# Side-chain changes in a minibinder against a tetratricopeptide repeat protein

The site on this tetratricopeptide repeat protein from Pseudomonadota poses a mixed chemical problem: nonpolar side chains on its helices lie near loops bearing both acidic and basic groups. The 80-residue minibinder meets this surface with helix 1, helix 4 and a loop. All structures and effects described here are computational predictions, and no binding was measured.

Target sequence: MRQVLEKLLQDGKDDALLRFTLGSICLQEADLETALAHVERAIAFDPDYSAAWKLRGAILHKLARFEEAIQVWREGRAVAERKGDLQAAKEIGVFLKRLERQCIAANRND

Starting binder: SAKELKEFIRFFIRFIPDEEDAEELEEALEKAEPVNEEEIDKLFDKLIEVLENPPPSEDVPSPEKIRELYEAVKEVVKKQ

Modelled complex:
């Protein structure tokens, strides 16, 4: 499927969903930098795309860029809250709280 | 081939909120043969139906946009 979607990009079809889908597939294949580039383009097309913000944080987390993942998930939660998507906001909040606790614990365990 | 279309549908099953509906569609999709394009198109229509009722959260991509992308993928697969 990835090759077919990349063909669509080559043919000039480019939008938020195509980029989000490619970002998701690249993440599944552990192609993390490509995944990040795609999901950043998805957000550029639609800054209110809560799922794309959630995905961007997940990619950054896999890259071990934890402080960036925290910032992205905070922004994604705010987007979901503004749109009234309480389930999405709750899900992002769980990931965010878990990662924040991880980072605090790492700083305390000298 | 229509193998890519099955993969497309399987990818979007993850957005179905009801686990029973997701499992039912996954099972039907697994049994569908790639050469049976009519059956695969019917399974796609079922995916859209399930995603539209109830209306999706913001974590679920727009069913209209998913259909638009599905049709574009079909055009590429057709030319391979």
């Amino acid at each position: 499927m990835r090759q077919v979607l990349e063909k669509l990009l080559q043919d000039g079809k480019d939008d938020a969903l195509l980029r989000f889908t490619l970002g998701s597939i690249c993440l599944q294949e552990a192609d993390l930098e490509t995944a990040l580039a795609h999901v950043e383009r998805a957000i550029a097309f639609d800054p209110d795309y809560s799922a794309a913000w959630k995905l961007r944080g997940a990619i950054l987390h896999k890259l071990a860029r934890f402080e960036e993942a925290i910032q992205v998930w905070r922004e994604g939660r705010a987007v979901a809250e503004r749109k009234g998507d309480l389930q999405a906001a709750k899900e992002i909040g769980v990931f965010l709280k878990r990662l924040e606790r991880q980072c605090i614990a790492a700083n305390r365990n000298d | 081939s229509a193998k890519e279309l099955k993969e497309f549908i399987r990818f979007f099953i993850r957005f179905i909120p009801d686990e029973e509906d997701a499992e039912e569609l996954e099972e039907a999709l697994e049994k569908a043969e790639p050469v049976n394009e009519e059956e695969i198109d019917k399974l796609f229509d079922k995916l859209i139906e399930v995603l539209e009722n109830p209306p999706p959260s913001e974590d679920v991509p727009s069913p209209e946009k998913i259909r638009e992308l599905y049709e574009a993928v079909k055009e590429v697969v057709k030319k391979q």

Names such as L17 denote target residues, while binder residues are given by position. Each round mutates the running best at two positions, so individual effects remain inferences.

## The two helices and the loop

Round 1 changes R to Y at position 14, which grazes S24 and Q28, and V to I at position 73, which rests on V4. With the running best as the baseline, predicted affinity falls, and the pair is dropped. The tyrosine finds no stable partner, while the isoleucine adds L5. These contacts do not readily explain the decline.

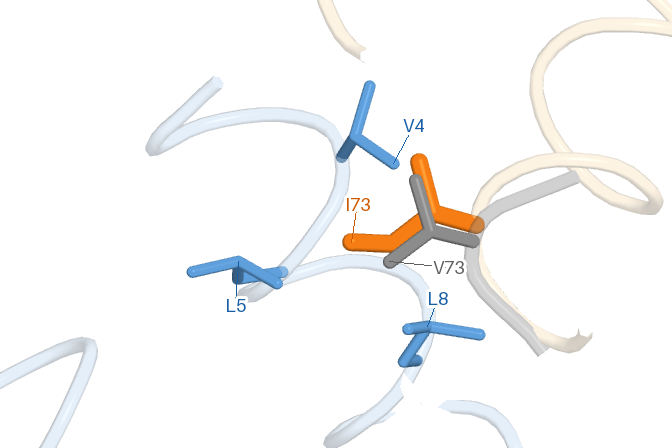
V to I at position 73 near V4, L5 and L8, with the old side chain gray, the new one orange and target residues blue. In every panel, a dashed line is a polar contact in that particular model; the text counts only contacts that most of the models share.

Round 2 tries F to Y at position 11, against M1, T21 and S24, and D to R at position 59, which pairs with K54 and makes a backbone hydrogen bond to D85. The pair likely leaves modelled complex formation unaffected and is not kept. Tyrosine preserves the packing and hydrogen-bonds to S24. Arginine trades K54 for a salt bridge with E91, perhaps an even exchange.

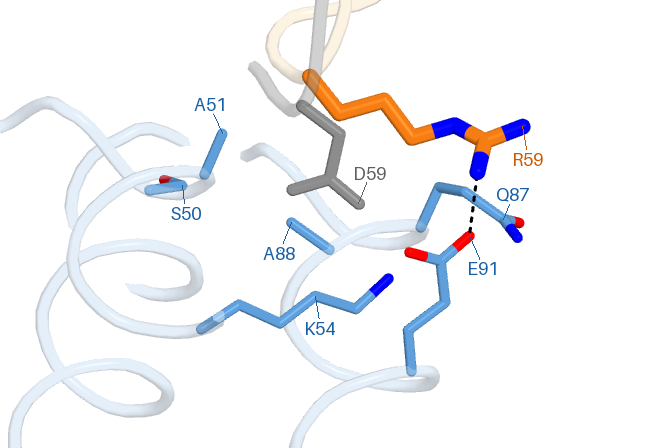
D to R at position 59, with K54, A88 and E91.

Round 3 introduces E to Y at position 4, barely reaching M1 and V4, and P to M at position 61, against L17. Binding is expected to stay level with the running best, which stands. Tyrosine settles on M1 and V4, and methionine moves to F20 and Y49. The added packing may be offset by lost loop contacts with K54 and D85.

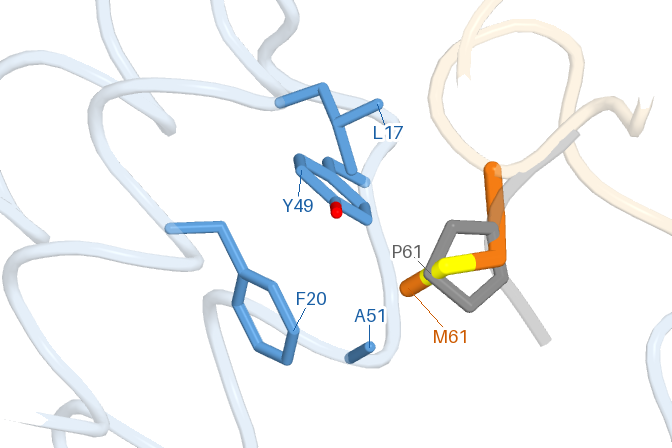
P to M at position 61, with L17, F20 and Y49.

Round 4 makes F to I at position 15, which lies on F20, and I to F at position 66, at the edge of L17. Predicted affinity drops below baseline, so neither is retained. The new phenylalanine reaches L17, but isoleucine loses F20, suggesting that the ring at position 15 supplies useful reach.

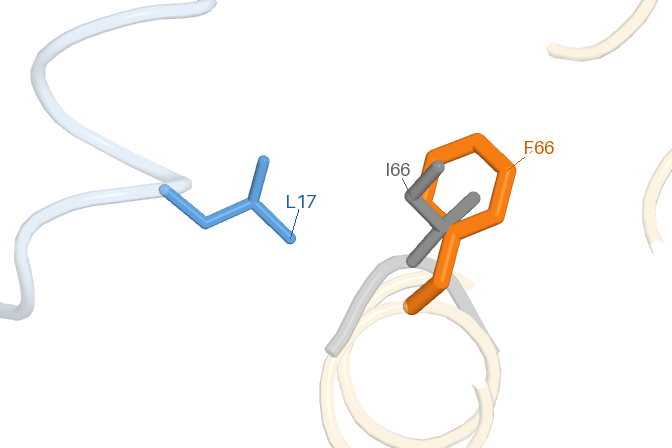
I to F at position 66, beside L17.

## Helix 4 and the target's leucines

Round 5 combines S to D at position 57, which brushes D85, with L to E at position 69, packed against L17 and L18. The pair strongly disfavors modelled complex formation and is discarded. Aspartate only skims G84 through Q87. Glutamate stays against both leucines, where shielding its charge from water is probably costly.

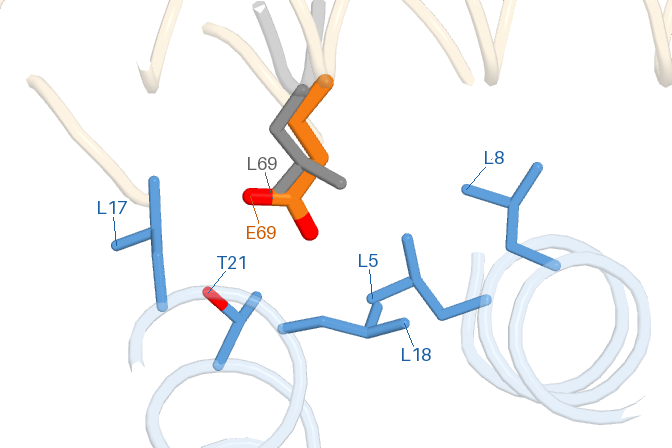
L to E at position 69, with L17, L18 and T21.

Round 6 tests E to A at position 4, marginally touching M1 and V4, and A to L at position 72, against L8 and K13. Expected binding matches the running best, which is unchanged. Both residues keep the same partners, so the extra bulk at position 72 apparently gains little.

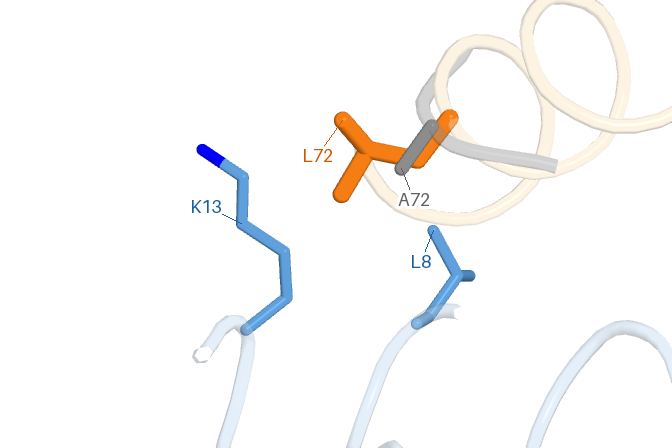
A to L at position 72, with L8 and K13.

Round 7 pairs F to L at position 8, resting on M1, with L to E at position 69, on L17 and L18. Against the baseline, computed affinity is lower, and both are set aside. Leucine keeps M1, and glutamate hydrogen-bonds to T21 and the L18 backbone. These bonds may not repay the cost of placing charge on a nonpolar patch.

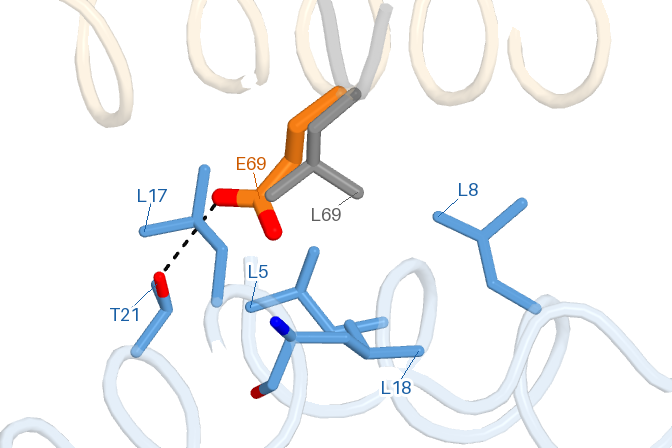
L to E at position 69, among L8, L17, L18 and T21.

## The target's N terminus and the D85 loop

Round 8 changes E to D at position 4 and I to V at position 66, which lightly touch M1 and V4, and L17, respectively. The pair likely favors complex formation in the model and enters the running best. Aspartate packs on M1 and V4 and hydrogen-bonds to the M1 backbone, perhaps because its shorter reach suits that spot. Valine contacts L17, while position 58 gives up K83 for Q87.

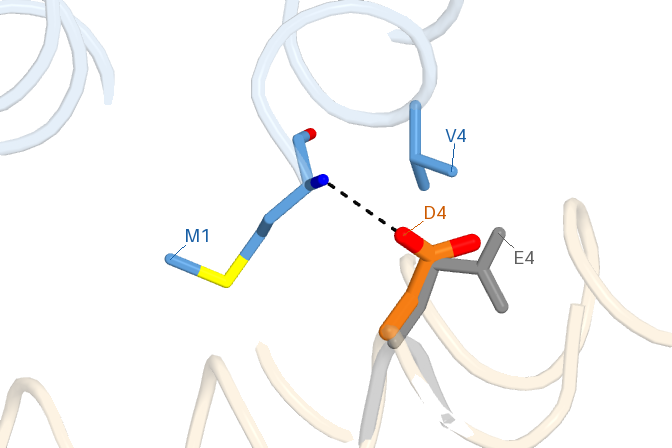
E to D at position 4, with M1 and V4.

Round 9 tries D to F at position 4, bonded to the M1 backbone, and D to S at position 59, near the like-charged D85. Binding is expected to decrease sharply, and the running best stands. Serine gains a backbone hydrogen bond to D85, but phenylalanine retains only V4. Its ring cannot replace the hydrogen bond to M1, a plausible part of the loss.

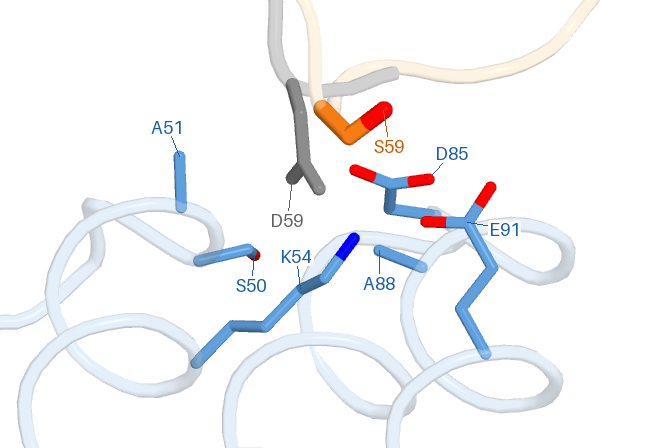
D to S at position 59, with K54, D85 and E91.

Round 10 introduces S to N at position 57, which grazes D85, and D to E at position 59, close to the same acid. Predicted affinity rises above baseline, and both mutations are carried forward. Position 57 now forms backbone-to-backbone hydrogen bonds with L86 and Q87 and packs on L86. The longer glutamate makes a salt bridge with K83 and a backbone hydrogen bond to D85. Together these probably anchor the loop despite the neighboring negative charge.

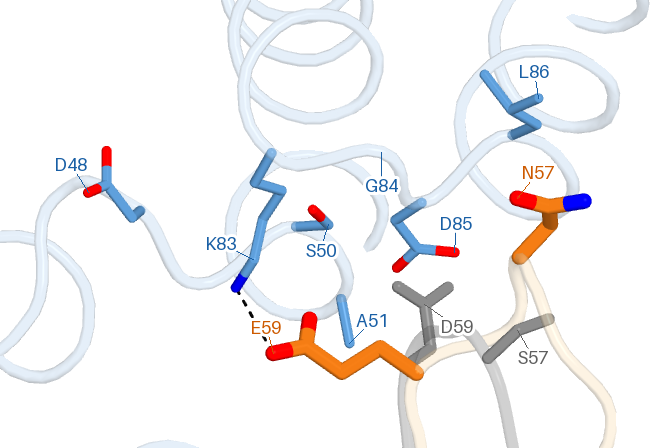
S to N at position 57 and D to E at position 59, with K83, D85 and L86.

## Helix 1 and its flanking contacts

Round 11 makes F to M at position 11, on M1, T21 and S24, and V to L at position 66, now only skimming L17. The pair disfavors predicted complex formation and is dropped. Leucine packs on L17, methionine swaps S24 for I25, and position 7 loses its hydrogen bond to M1. A flat ring may seat helix 1 better than a flexible chain.

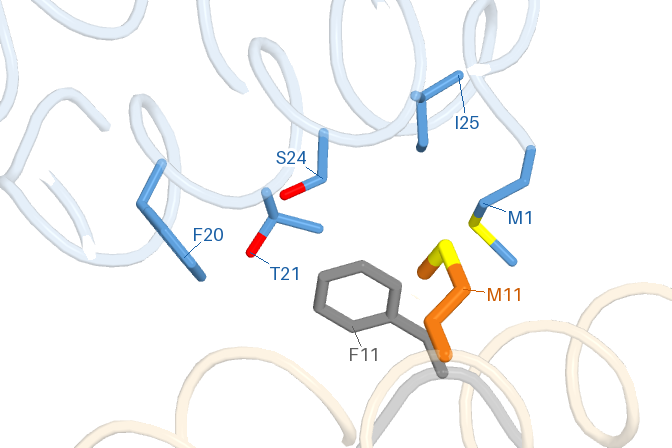
F to M at position 11, with M1, T21, S24 and I25.

Round 12 tests R to Q at position 14, barely touching S24 and Q28, and A to Q at position 72, against L8 and K13. Binding is expected to stay level, so the running best is kept. Position 14 has no lasting contact and position 72 keeps its partners, suggesting that both can accommodate a polar amide.

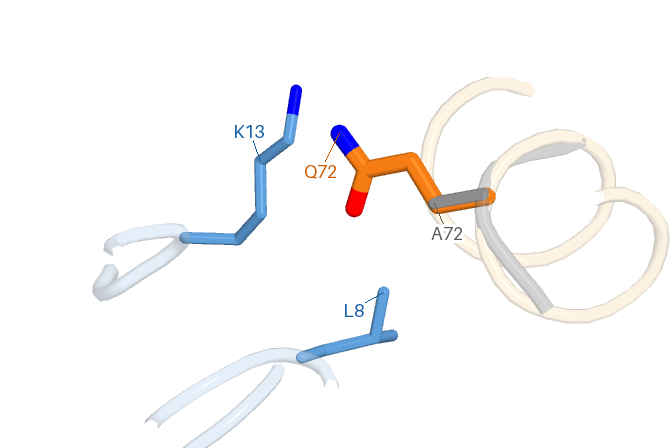
A to Q at position 72, with L8 and K13.

Round 13 combines F to L at position 12, on L17, with E to Q at position 59, paired with K83. Computed affinity falls far below baseline, and neither is adopted. Leucine loses L17, and glutamine replaces the salt bridge with a hydrogen bond to the K83 backbone. Position 7 also lets go of M1, so both helix 1 and the loop may be loosened.

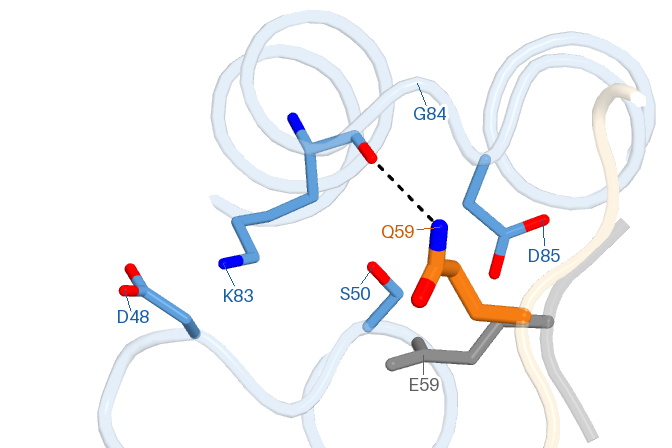
E to Q at position 59, with K83 and D85.

## The loop and the helical anchors

Round 14 changes D to N at position 4, contacting the M1 backbone and V4, and E to P at position 58, against Q87. The pair strongly disfavors modelled complex formation and is discarded. Asparagine keeps both contacts, while proline shifts to D85 and position 57 loses L86 and Q87. Proline's constrained backbone may distort the loop, although the lost charges could also matter.

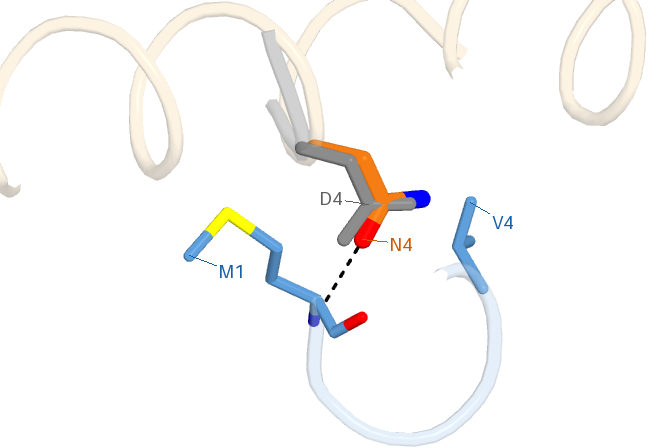
D to N at position 4, with M1 and V4.

Round 15 tries E to N at position 59, the partner of K83, and L to I at position 69, against K13, L17 and L18. Expected binding decreases relative to the running best, which stands. Asparagine hydrogen-bonds to D85 without the salt bridge, isoleucine loses K13, and position 57 again releases L86 and Q87. Both a looser loop and a poorer fit of the branched side chain are plausible causes.

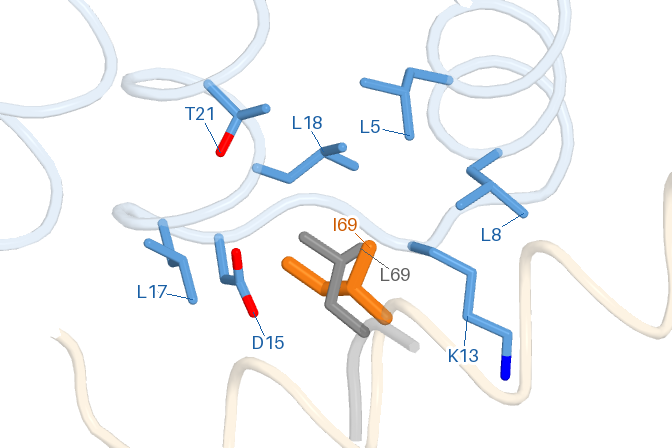
L to I at position 69, with K13, L17 and L18.

Round 16 introduces F to Q at position 11, on M1, T21 and S24, and F to I at position 15, on F20. Predicted affinity is below baseline, and the pair is not kept. Glutamine touches M1 and I25 and hydrogen-bonds to Q28, while isoleucine again misses F20. One polar bond seems a poor substitute for the packing of two rings.

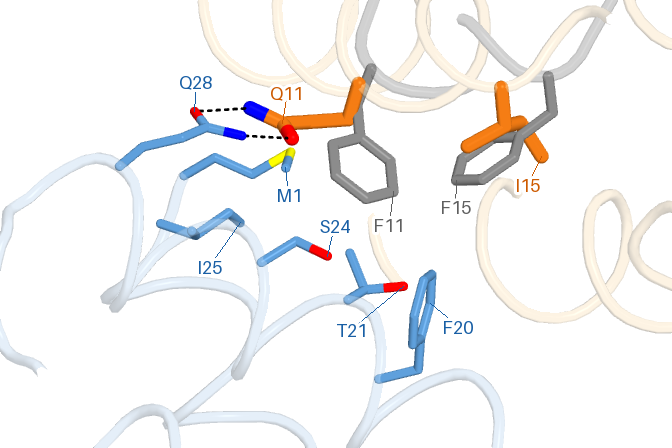
F to Q at position 11 and F to I at position 15, with M1, F20, T21 and Q28.

Round 17 makes E to K at position 59, bridging to K83, and L to K at position 69, on K13, L17 and L18. Modelled complex formation is strongly disfavored, and both are dropped. Position 59 retains only packing on D85. Position 69 leaves the leucines for a salt bridge with D15 and a hydrogen bond to the K13 backbone, which probably cannot replace the nonpolar contact.

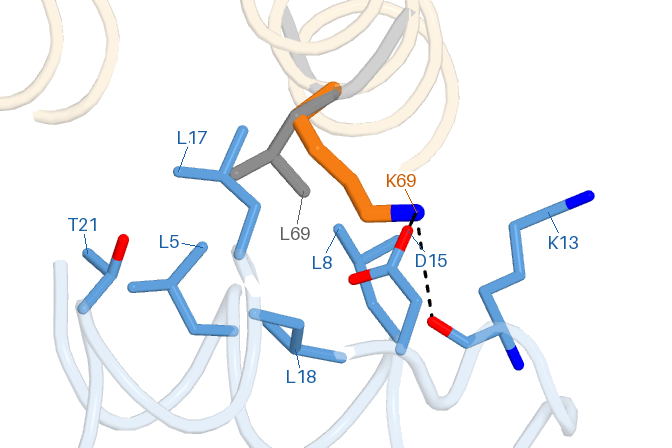
L to K at position 69, with K13, D15, L17 and L18.

Round 18 pairs R to Y at position 14, at the fringe of S24 and Q28, with E to A at position 59, bonded to K83 and D85. Binding is expected to decrease, leaving the running best in place. Tyrosine again lacks a stable partner, and alanine merely rests on D85. The missing salt bridge is a likely contributor.

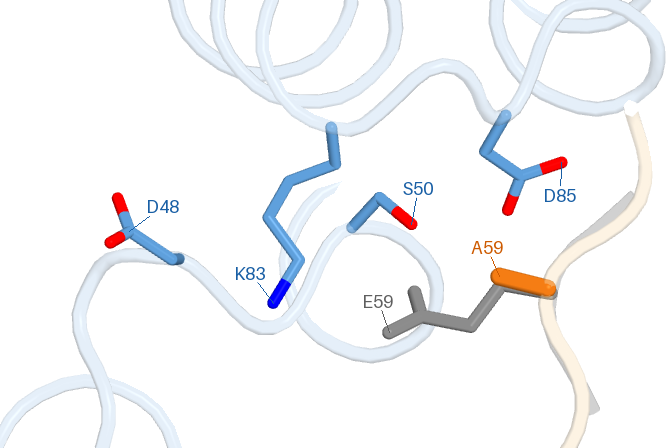
E to A at position 59, with K83 and D85.

## The assembled interface

The best design overall comes from round 10 and carries E to D at position 4, S to N at position 57, D to E at position 59 and I to V at position 66. Its interface is confidently modelled, and its predicted binding is far better than that of the starting binder.

Final binder: SAKDLKEFIRFFIRFIPDEEDAEELEEALEKAEPVNEEEIDKLFDKLIEVLENPPPNEEVPSPEKVRELYEAVKEVVKKQ

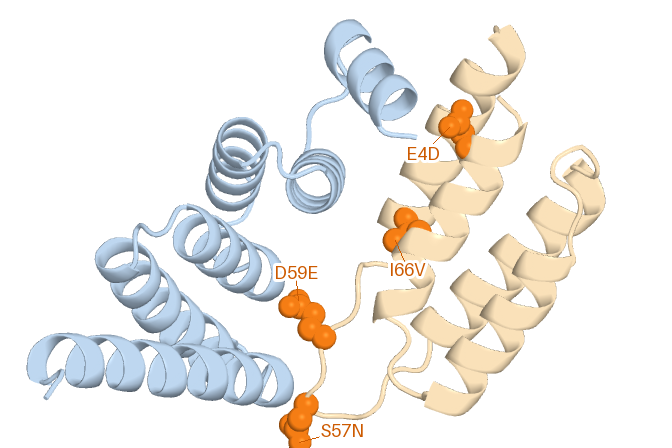
The final complex, with the target pale blue, the binder pale orange and side chains that differ from the start as orange spheres.

The predictions favor a nonpolar center with polar anchors at its edges. Phenylalanines at positions 8, 11, 12 and 15 cover M1, T21, L17 and F20, and tyrosine appears acceptable at position 11. Leucine at position 69 covers L17 and L18, while valines at positions 73 and 76 meet V4. At the edges, the favored design has acids at positions 4 and 7 bonding to the M1 backbone, asparagine at position 57 along L86 and Q87, and glutamate at position 59 reaching K83. Position 72 seems permissive.

Although no mutation was tested alone, the predictions argue against charge at position 69, nonaromatic replacements for the helix 1 rings, tyrosine at position 14, proline at position 58, and giving up the glutamate at position 59 once it pairs with K83.